Student: The target is the probable D-glycero-D-manno-heptose-1,7-bisphosphate 7-phosphatase from Thermoplasma volcanium.

Its sequence is: MKTLFIDRDGTINKDCPYCHNPSDLFIYPDAVDLLQRYQDDGFRIIIVTNQSGIGRGYFTESQFKEFSDFMNDKLKENGIVISAIYYCPHKPEDSCNCRKPETGLFSEVLEDYKVDIPSSIVVGDRNEIDGEFARRIKLPFRLLRH

The starting antibody Fv, numbered sequentially along each chain, is: VH: QVQLQESGPGLVKPSETLSLTCTVSGFSITGYAVHWVRQAPGKGLEWLGVIYSDRDTDYNTPFTSRLTISVDTSKNQFSLKLSSVTAADTAVYYCARSKQENKGHWGQGTLVTVSS VL: EIVLTQSPDFQSVTPKEKVTITCRASQSVSSSLHWYQQKPDQSPKLLIKHASVLASGIPSRFSGSGSGTDFTLTINSLEAEDAATYYCQQFFSSPLTFGQGTKLEIK

Predicted complex (target, then binder):
């Protein structure tokens, strides 16, 4: 299945460093439009996101999941279905393999989903992170800025 | 703890259907991909297929006409059916769960002998 | 289909020595490669995931490296319990494939 790999913070929703409270959520209207167009064109939508706030202890994995569920419900009100969320909980200094632009989150998706890699794409708001992630996995990249 | 256990008949006659179940305990199978792998006596590992987290399937090319992998969420079980078996299908059959932190969970394996 | 060729097929090794096993893919698999250890009459055990990440509970004497087409499993200071058959597996492209295996025995 064609798959859209999309960043969360700064791409779908307004970046709010270490925010995890549902009242802090603002979803960009042009992100909703983009997600709708890809979904209508037969893409599965998978979020790939760096969440260092978990590794830093600013919020828990459970709080992240609650915020994520709330955001997915809001997207569903617009007819958008998020198939899965893959995240890196580590701090940059942990030198893990899953923090973008490292490709560990992409490998995790391939273990769980049948991805039509040649027809898939990456969307994000940062060339040096999301663009470089796309380059390393050899997928097209589309910049979305607000 | 997550455990996977294969079960089924140890002996199957040629031309019949081999039918196995993989019972998962410790977690719900919802959202998990499960692979089936076999190993003929004295041989290497052979990937048979997978049922993905969204329940799409993918089968190794030689098995596309004979193999069915399915799931029964009410029984927390995965199933494998291999039709029209021959002696070449004699092997130990494994189910293995795919997940980020638990990728290495394999069942114990079950030997299936195809013989008259 | 992506063919994985392991080298060597067999190696007799002395405890405490360094052992290197290679896996070559017929086309790039990026880092979508696992290493498994299998002892006689046991199921395979995940050893290295994503080319270089130790699986949970695996001793630090094991390491993996490589990407693309050339991958290496290294055992630093071999122990007697490491006598087993080792397999690489790619999951970049269907059908998923295994290497033919490398058997390690203790001298």
């Amino acid at each position: 299945m064609k798959t859209l790999f999309i960043d969360r913070d700064g791409t779908i929703n307004k970046d709010c460093p270490y925010c995890h409270n549902p009242s802090d959520l603002f979803i960009y209207p042009d992100a909703v439009d983009l997600l709708q167009r890809y979904q209508d064109d037969g893409f599965r939508i998978i979020i790939v996101t760096n969440q260092s706030g978990i590794g830093r202890g600013y919020f828990t994995e459970s709080q992240f999941k609650e915020f994520s569920d709330f955001m997915n419900d809001k997207l569903k009100e617009n007819g958008i279905v998020i198939s899965a969320i893959y995240y890196c909980p580590h701090k940059p200094e942990d030198s893990c393999n899953c923090r973008k632009p490292e490709t560990g989150l992409f490998s995790e998706v391939l273990e769980d989903y049948k991805v039509d890699i040649p027809s898939s794409i990456v969307v994000g708001d940062r060339n040096e992170i999301d663009g470089e992630f796309a380059r390393r996995i050899k997928l097209p990249f589309r910049l979305l800025r607000h | 703890q997550v455990q996977l256990q294969e079960s089924g008949p140890g002996l199957v006659k040629p031309s019949e259907t081999l039918s196995l179940t993989c019972t998962v305990s410790g977690f719900s199978i919802t959202g998990y991909a499960v692979h089936w792998v076999r190993q003929a006596p004295g041989k290497g590992l052979e990937w048979l297929g997978v049922i993905y987290s969204d329940r799409d399937t993918d089968y190794n090319t030689p098995f596309t006409s004979r193999l069915t992998i399915s799931v029964d969420t009410s029984k927390n079980q995965f199933s494998l059916k291999l039709s029209s078996v021959t002696a070449a299908d004699t092997a130990v059959y494994y189910c293995a769960r795919s997940k980020q932190e638990n990728k290495g969970h394999w069942g114990q394996g079950t030997l299936v002998t195809v013989s008259s | 289909e992506i063919v994985l060729t392991q080298s060597p097929d067999f190696q007799s090794v002395t405890p405490k020595e360094k052992v290197t096993i290679t896996c070559r893919a017929s086309q790039s698999v990026s880092s979508s490669l696992h290493w498994y250890q299998q002892k006689p009459d046991q199921s395979p055990k995940l050893l290295i995931k994503h080319a270089s990440v130790l699986a949970s509970g695996i001793p630090s004497r094991f390491s993996g490296s490589g990407s693309g087409t050339d991958f290496t499993l290294t055992i630093n200071s071999l122990e007697a319990e490491d006598a087993a058959t080792y397999y690489c597996q790619q999951f970049f492209s269907s059908p998923l494939t295994f290497g033919q295996g490398t058997k390690l025995e203790i001298k």

Tutor: All structures and binding effects here are computed predictions, not measurements.

Student: In the first round, is heavy-chain S53I likely to hurt the interaction?

Tutor: No, it should help greatly, and this variant becomes the reference, the design later changes build on. Like serine, Ile53 lies against target Asp112 and Tyr113 and forms a backbone hydrogen bond with Asp112, though serine's additional bond goes. Heavy-chain Lys99 gains bonds to target Glu111 and Asp112, while light-chain His34 loses its bond to Glu111. The larger nonpolar side chain may fit this surface better.

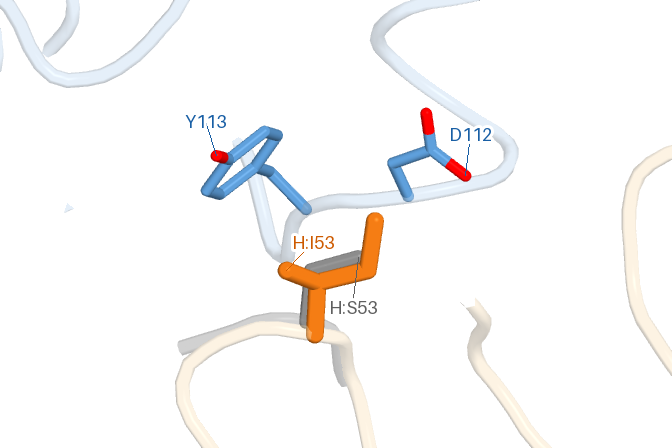
Heavy-chain S53I beside target Asp112 and Tyr113, with the old side chain gray, the new one orange and target residues blue. Only one of the repeated predictions is pictured each time, with dashes for its possible hydrogen bonds; the discussion ignores those that don't recur across predictions.

Student: Does heavy-chain S98L leave binding better or worse than the reference?

Tutor: Neither; predicted binding is about equal, so Ser98 stays. Serine only grazes target Glu111 and Asp112, and leucine only grazes Glu111, so the extra bulk apparently finds little to hold.

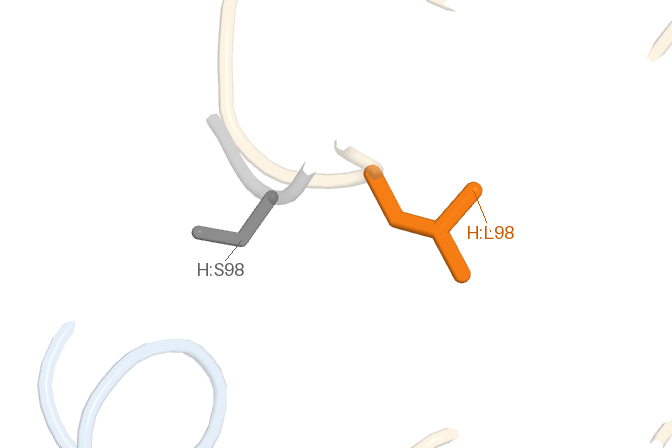
Heavy-chain S98L, with the old binder laid onto the new pose and no target residue close enough to draw.

Student: Do light-chain S32A and F92L disrupt association?

Tutor: No, modelled association is essentially unaffected, and the reference stands. Ala32 gives up a hydrogen bond to target Ser107, perhaps offset by new ones from light-chain Ser31 and Ser52. Leu92 covers target Phe106 and Ile117 as phenylalanine does, suggesting that this nonpolar patch needs no aromatic partner.

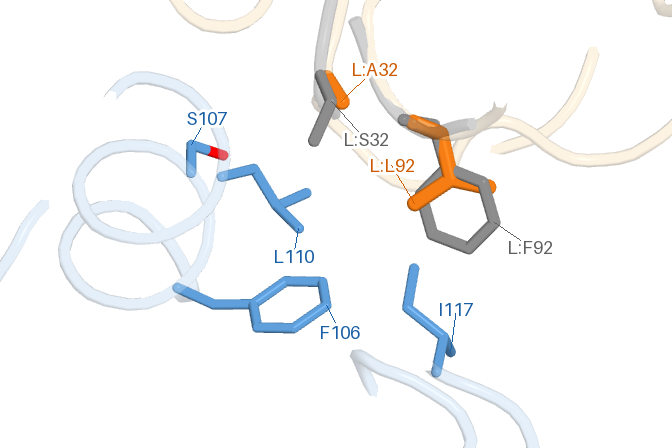
Light-chain S32A and F92L with target Phe106, Ser107, Leu110 and Ile117.

Student: Is light-chain H50S likely to strengthen binding?

Tutor: No, it is predicted to weaken it slightly, so His50 stays. This CDR-L2 histidine rests on Ser107 and Glu108 of a target helix and hydrogen-bonds to its Glu111. Serine makes only a backbone bond to target Asn97, and is probably too short to replace the ring.

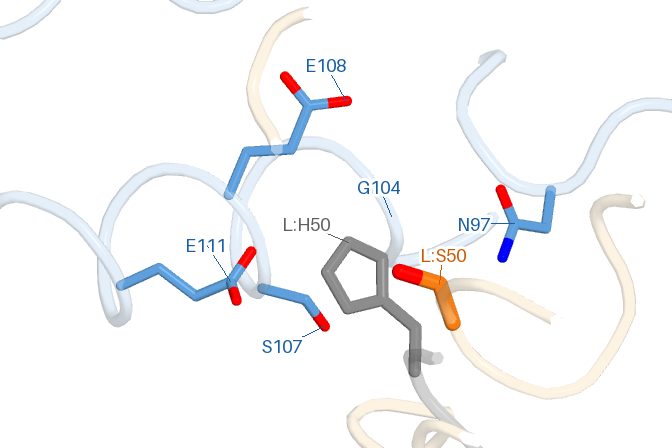
Light-chain H50S with target Asn97, Ser107, Glu108 and Glu111.

Student: Is heavy-chain D54E, with light-chain F91H and F92I, likely to hurt?

Tutor: No, the predicted interaction stays about the same, and none is kept. Heavy-chain Glu54 preserves the salt bridge to target Arg44. Light-chain His91 trades contact with target Leu110 for a hydrogen bond to Glu111, while light-chain Ile92 holds target Phe106 but loses Ile117. Gains and losses may cancel.

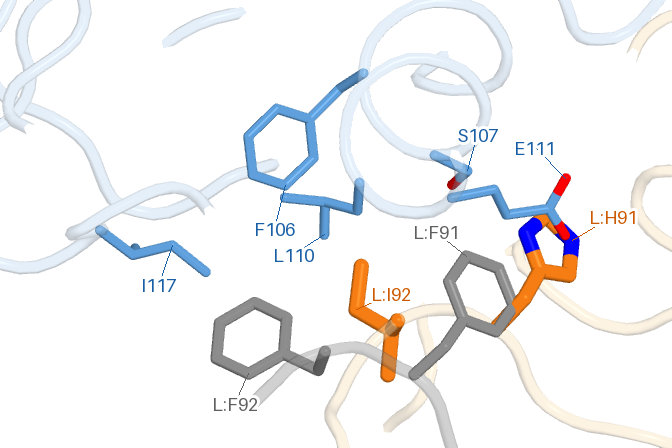
Light-chain F91H and F92I with target Phe106, Leu110, Glu111 and Ile117.

Student: Tell me whether heavy-chain K99P and E101Q leave binding better or worse.

Tutor: Slightly better in the prediction, so both enter the reference. In CDR-H3, Pro99 loses lysine's backbone bond to target Glu111 and salt bridge to Asp112. However, heavy-chain Gln100 now hydrogen-bonds to that aspartate, and light-chain His34 to that glutamate. Heavy-chain position 101 makes no lasting contact either way. Proline may reshape the loop, but neither change can be credited alone.

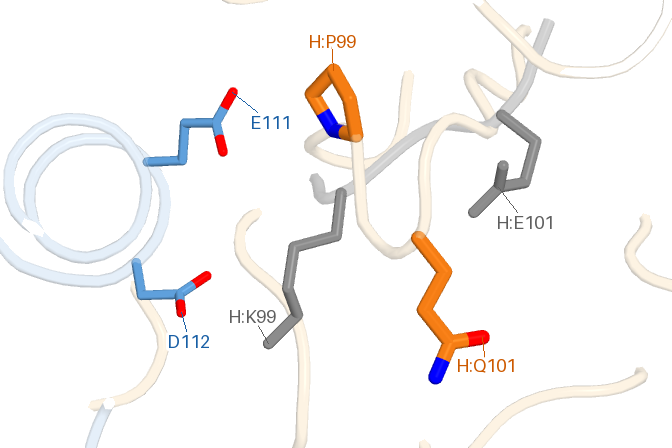
Heavy-chain K99P and E101Q with target Glu111 and Asp112.

Student: Does light-chain S32Q disrupt association?

Tutor: No, computed association hardly changes, and Ser32 stays. Glutamine keeps the hydrogen bond to target Ser107 and adds packing against Ser107 and Leu110, while light-chain Phe92 loses contact with target Phe106. Extra contact at one position need not improve the whole.

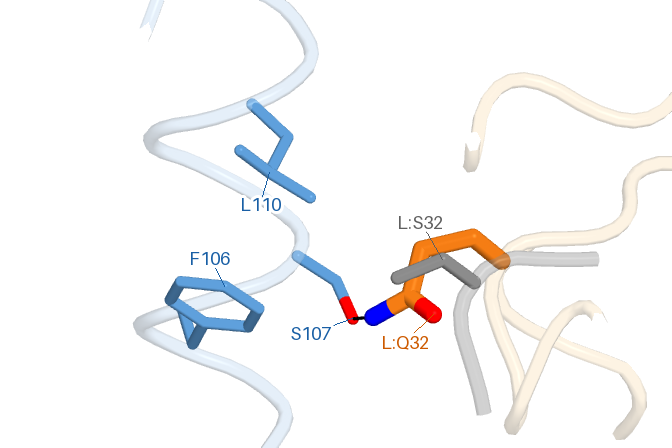
Light-chain S32Q with target Phe106, Ser107 and Leu110.

Student: Are light-chain F91H and F92I, just as a pair, likely to strengthen binding?

Tutor: No, they are predicted to weaken it and are dropped. His91 again exchanges target Leu110 for a bond to Glu111. Ile92 now touches target Leu110 instead of Phe106 and Ile117, and light-chain His50 loses its bond to target Glu111. Leaving the nonpolar patch may be the cost, since the earlier, neutral round with this pair retains the Phe106 contact.

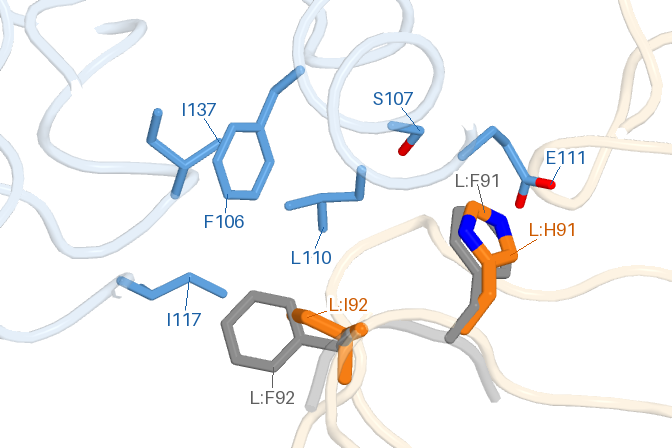
Light-chain F91H and F92I with target Phe106, Leu110, Glu111 and Ile117.

Student: Is heavy-chain Y52E likely to hurt the interaction?

Tutor: Yes, it is expected to hurt badly, so Tyr52 stays. This CDR-H2 ring lies across target Asp112, Tyr113 and Lys114. The glutamate variant cannot be placed reliably, so its contacts are unknown. Plausibly, it suffers both from losing a broad packing surface and from bringing negative charge near target Glu111 and Asp112.

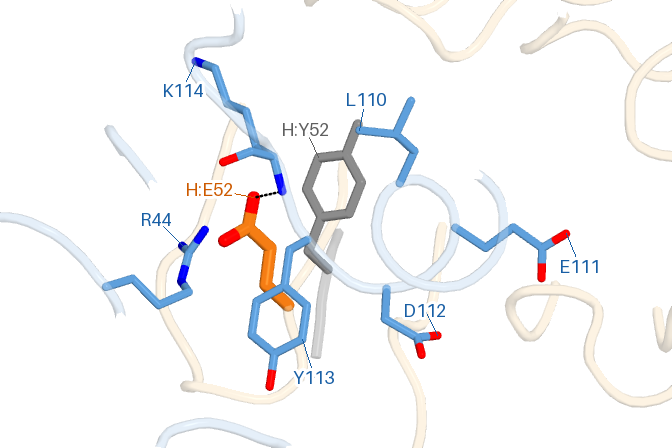
Heavy-chain Y52E with target Glu111, Asp112, Tyr113 and Lys114.

Student: Does light-chain F91H alone leave binding better or worse?

Tutor: Neither; modelled binding looks about equal, and Phe91 stays. Phenylalanine sits against target Ser107, Leu110 and Glu111, whereas histidine merely brushes the latter two. New hydrogen bonds from light-chain Ser31 may compensate. This points to F92I, at least alongside His91, as the liability in the pair.

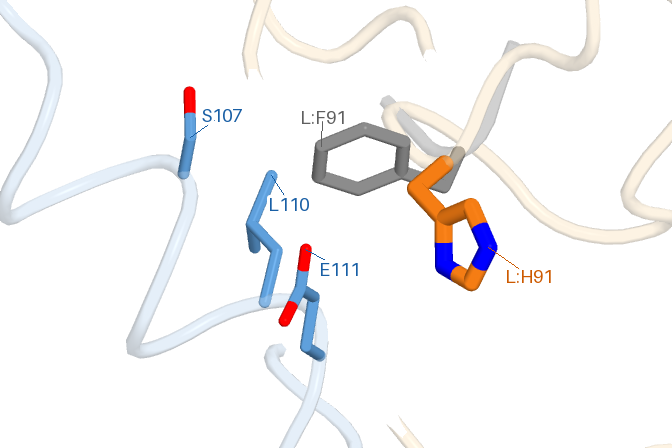
Light-chain F91H with target Ser107, Leu110 and Glu111.

Student: Do heavy-chain T30S and I53P disrupt association?

Tutor: Yes, predicted association is weaker, and neither is kept. Position 30 has no stable target contact before or after. Proline has no backbone NH to donate, and Pro53 loses both the backbone bond and the packing with target Asp112. The salt bridge from heavy-chain Asp58 to target Lys114 also goes. This round cannot separate the two changes.

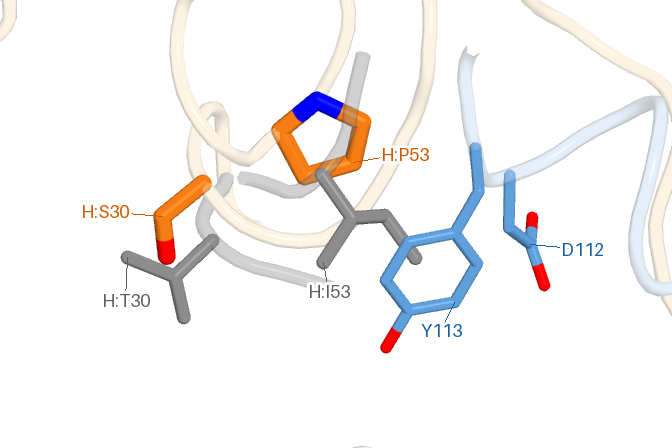
Heavy-chain T30S and I53P with target Asp112 and Tyr113.

Student: Is heavy-chain Q100K likely to strengthen binding?

Tutor: Yes, a slight gain is predicted, and Lys100 joins the reference. Glutamine's hydrogen bond to target Asp112 becomes a salt bridge, so positive charge seems to suit this acidic spot. Heavy-chain Asp58 loses its bridge to target Lys114, which may limit the benefit.

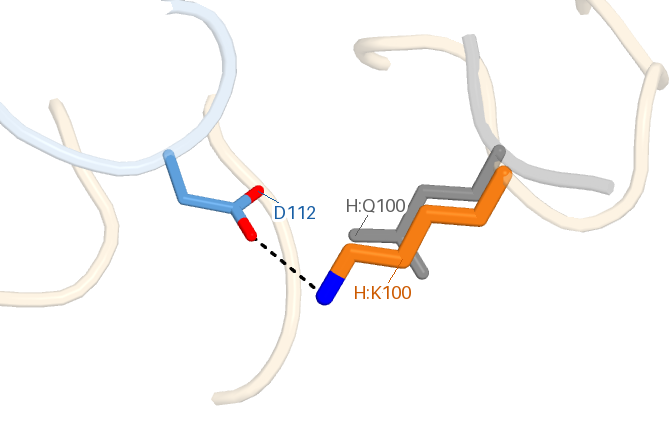
Heavy-chain Q100K with target Asp112.

Student: Is heavy-chain I53P by itself likely to hurt?

Tutor: No, the computed interaction stays about the same, and Ile53 remains. Proline again loses the backbone bond to target Asp112, and heavy-chain Asp54 lets go of target Arg44 and Tyr113. Light-chain Ser30 gains a bond to the backbone of target Arg136, but the contacts do not really explain why the losses are tolerated.

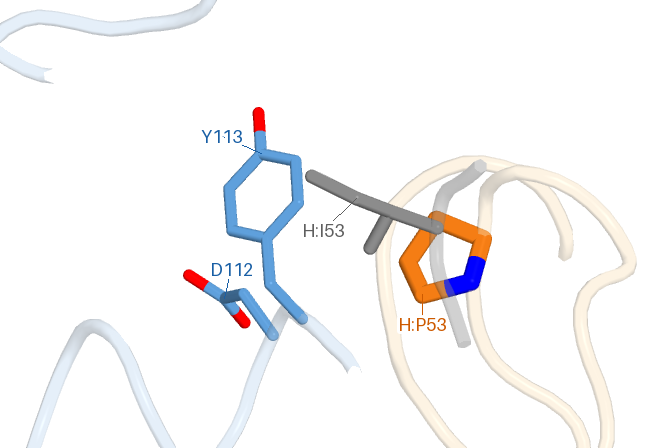
Heavy-chain I53P with target Asp112 and Tyr113.

Student: Tell me whether light-chain S30V, S32A and F92L leave binding better or worse.

Tutor: Better, by prediction, and all three enter the reference. In CDR-L1, Ser30 only skims the target, whereas Val30 settles against target Thr103 and Ile137. Ala32 loses the bond to target Ser107, Leu92 keeps the nonpolar patch covered, and heavy-chain Asp58 regains its salt bridge. Since S32A with F92L is neutral earlier, valine's packing is the likeliest cause, although that comparison uses a different reference.

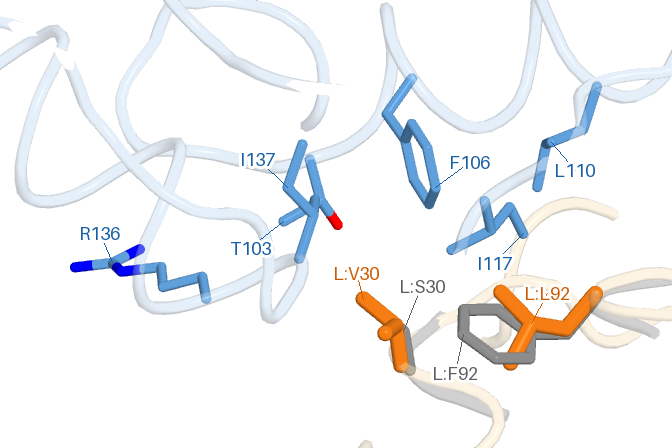
Light-chain S30V and F92L with target Thr103, Phe106, Ile117 and Ile137.

Student: Do heavy-chain D58A and G104S, with light-chain L92Y, disrupt association?

Tutor: No, predicted association is about unchanged, and the reference stands. Heavy-chain Ala58 loses the salt bridge to target Lys114, and heavy-chain position 104 has no persistent contact either way. Light-chain Tyr92 covers target Phe106 and Ile117 as leucine does. The bridge seems dispensable, at least in this combination.

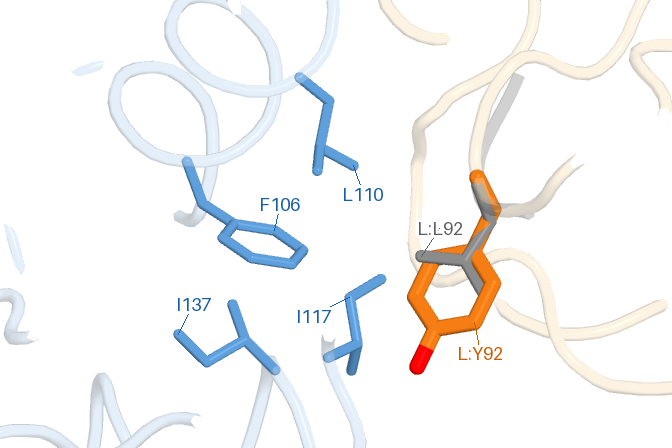
Light-chain L92Y with target Phe106, Leu110, Ile117 and Ile137.

Student: Which design ranks best overall?

Tutor: The one carrying heavy-chain S53I, K99P, Q100K and E101Q with light-chain S30V, S32A and F92L. It is predicted to bind far better than the start, with a confidently modelled interface.

Its sequence is: VH: QVQLQESGPGLVKPSETLSLTCTVSGFSITGYAVHWVRQAPGKGLEWLGVIYIDRDTDYNTPFTSRLTISVDTSKNQFSLKLSSVTAADTAVYYCARSPKQNKGHWGQGTLVTVSS VL: EIVLTQSPDFQSVTPKEKVTITCRASQSVVSALHWYQQKPDQSPKLLIKHASVLASGIPSRFSGSGSGTDFTLTINSLEAEDAATYYCQQFLSSPLTFGQGTKLEIK

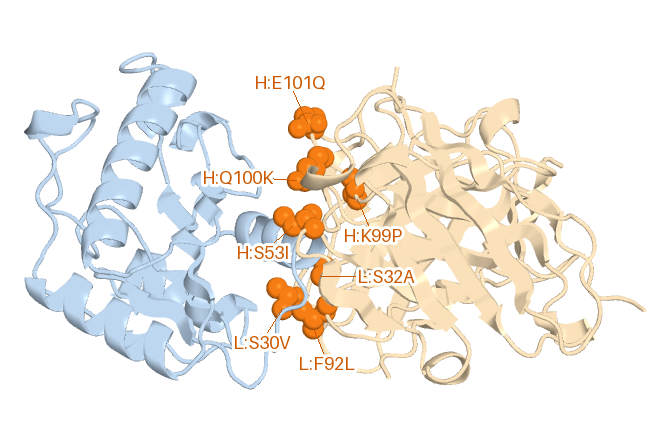
The whole final complex, with the target pale blue, the binder pale orange and side chains that differ from the start as orange spheres.

Student: What does this target want from a binder?

Tutor: Along target Asp112, Tyr113 and Lys114, the predictions favor packing from tyrosine at heavy-chain 52 and isoleucine at 53, the positions with the largest effects. Either acidic residue at heavy-chain 54 can pair with target Arg44. They slightly favor heavy-chain Pro99 and Gln101 together, and a positive Lys100 facing target Asp112.

On the light chain, they favor histidine at 50 against the target helix, and probably a small nonpolar residue such as valine at 30 against target Thr103 and Ile137. Phenylalanine, leucine and tyrosine at light-chain 92 all cover target Phe106 and Ile117, while light-chain 32 and 91 tolerate some variation.

Above all, the predictions argue against glutamate at heavy-chain 52 and serine at 53. They also disfavor heavy-chain T30S with I53P, light-chain F91H with F92I as a lone pair and, more mildly, shortening light-chain His50 to serine.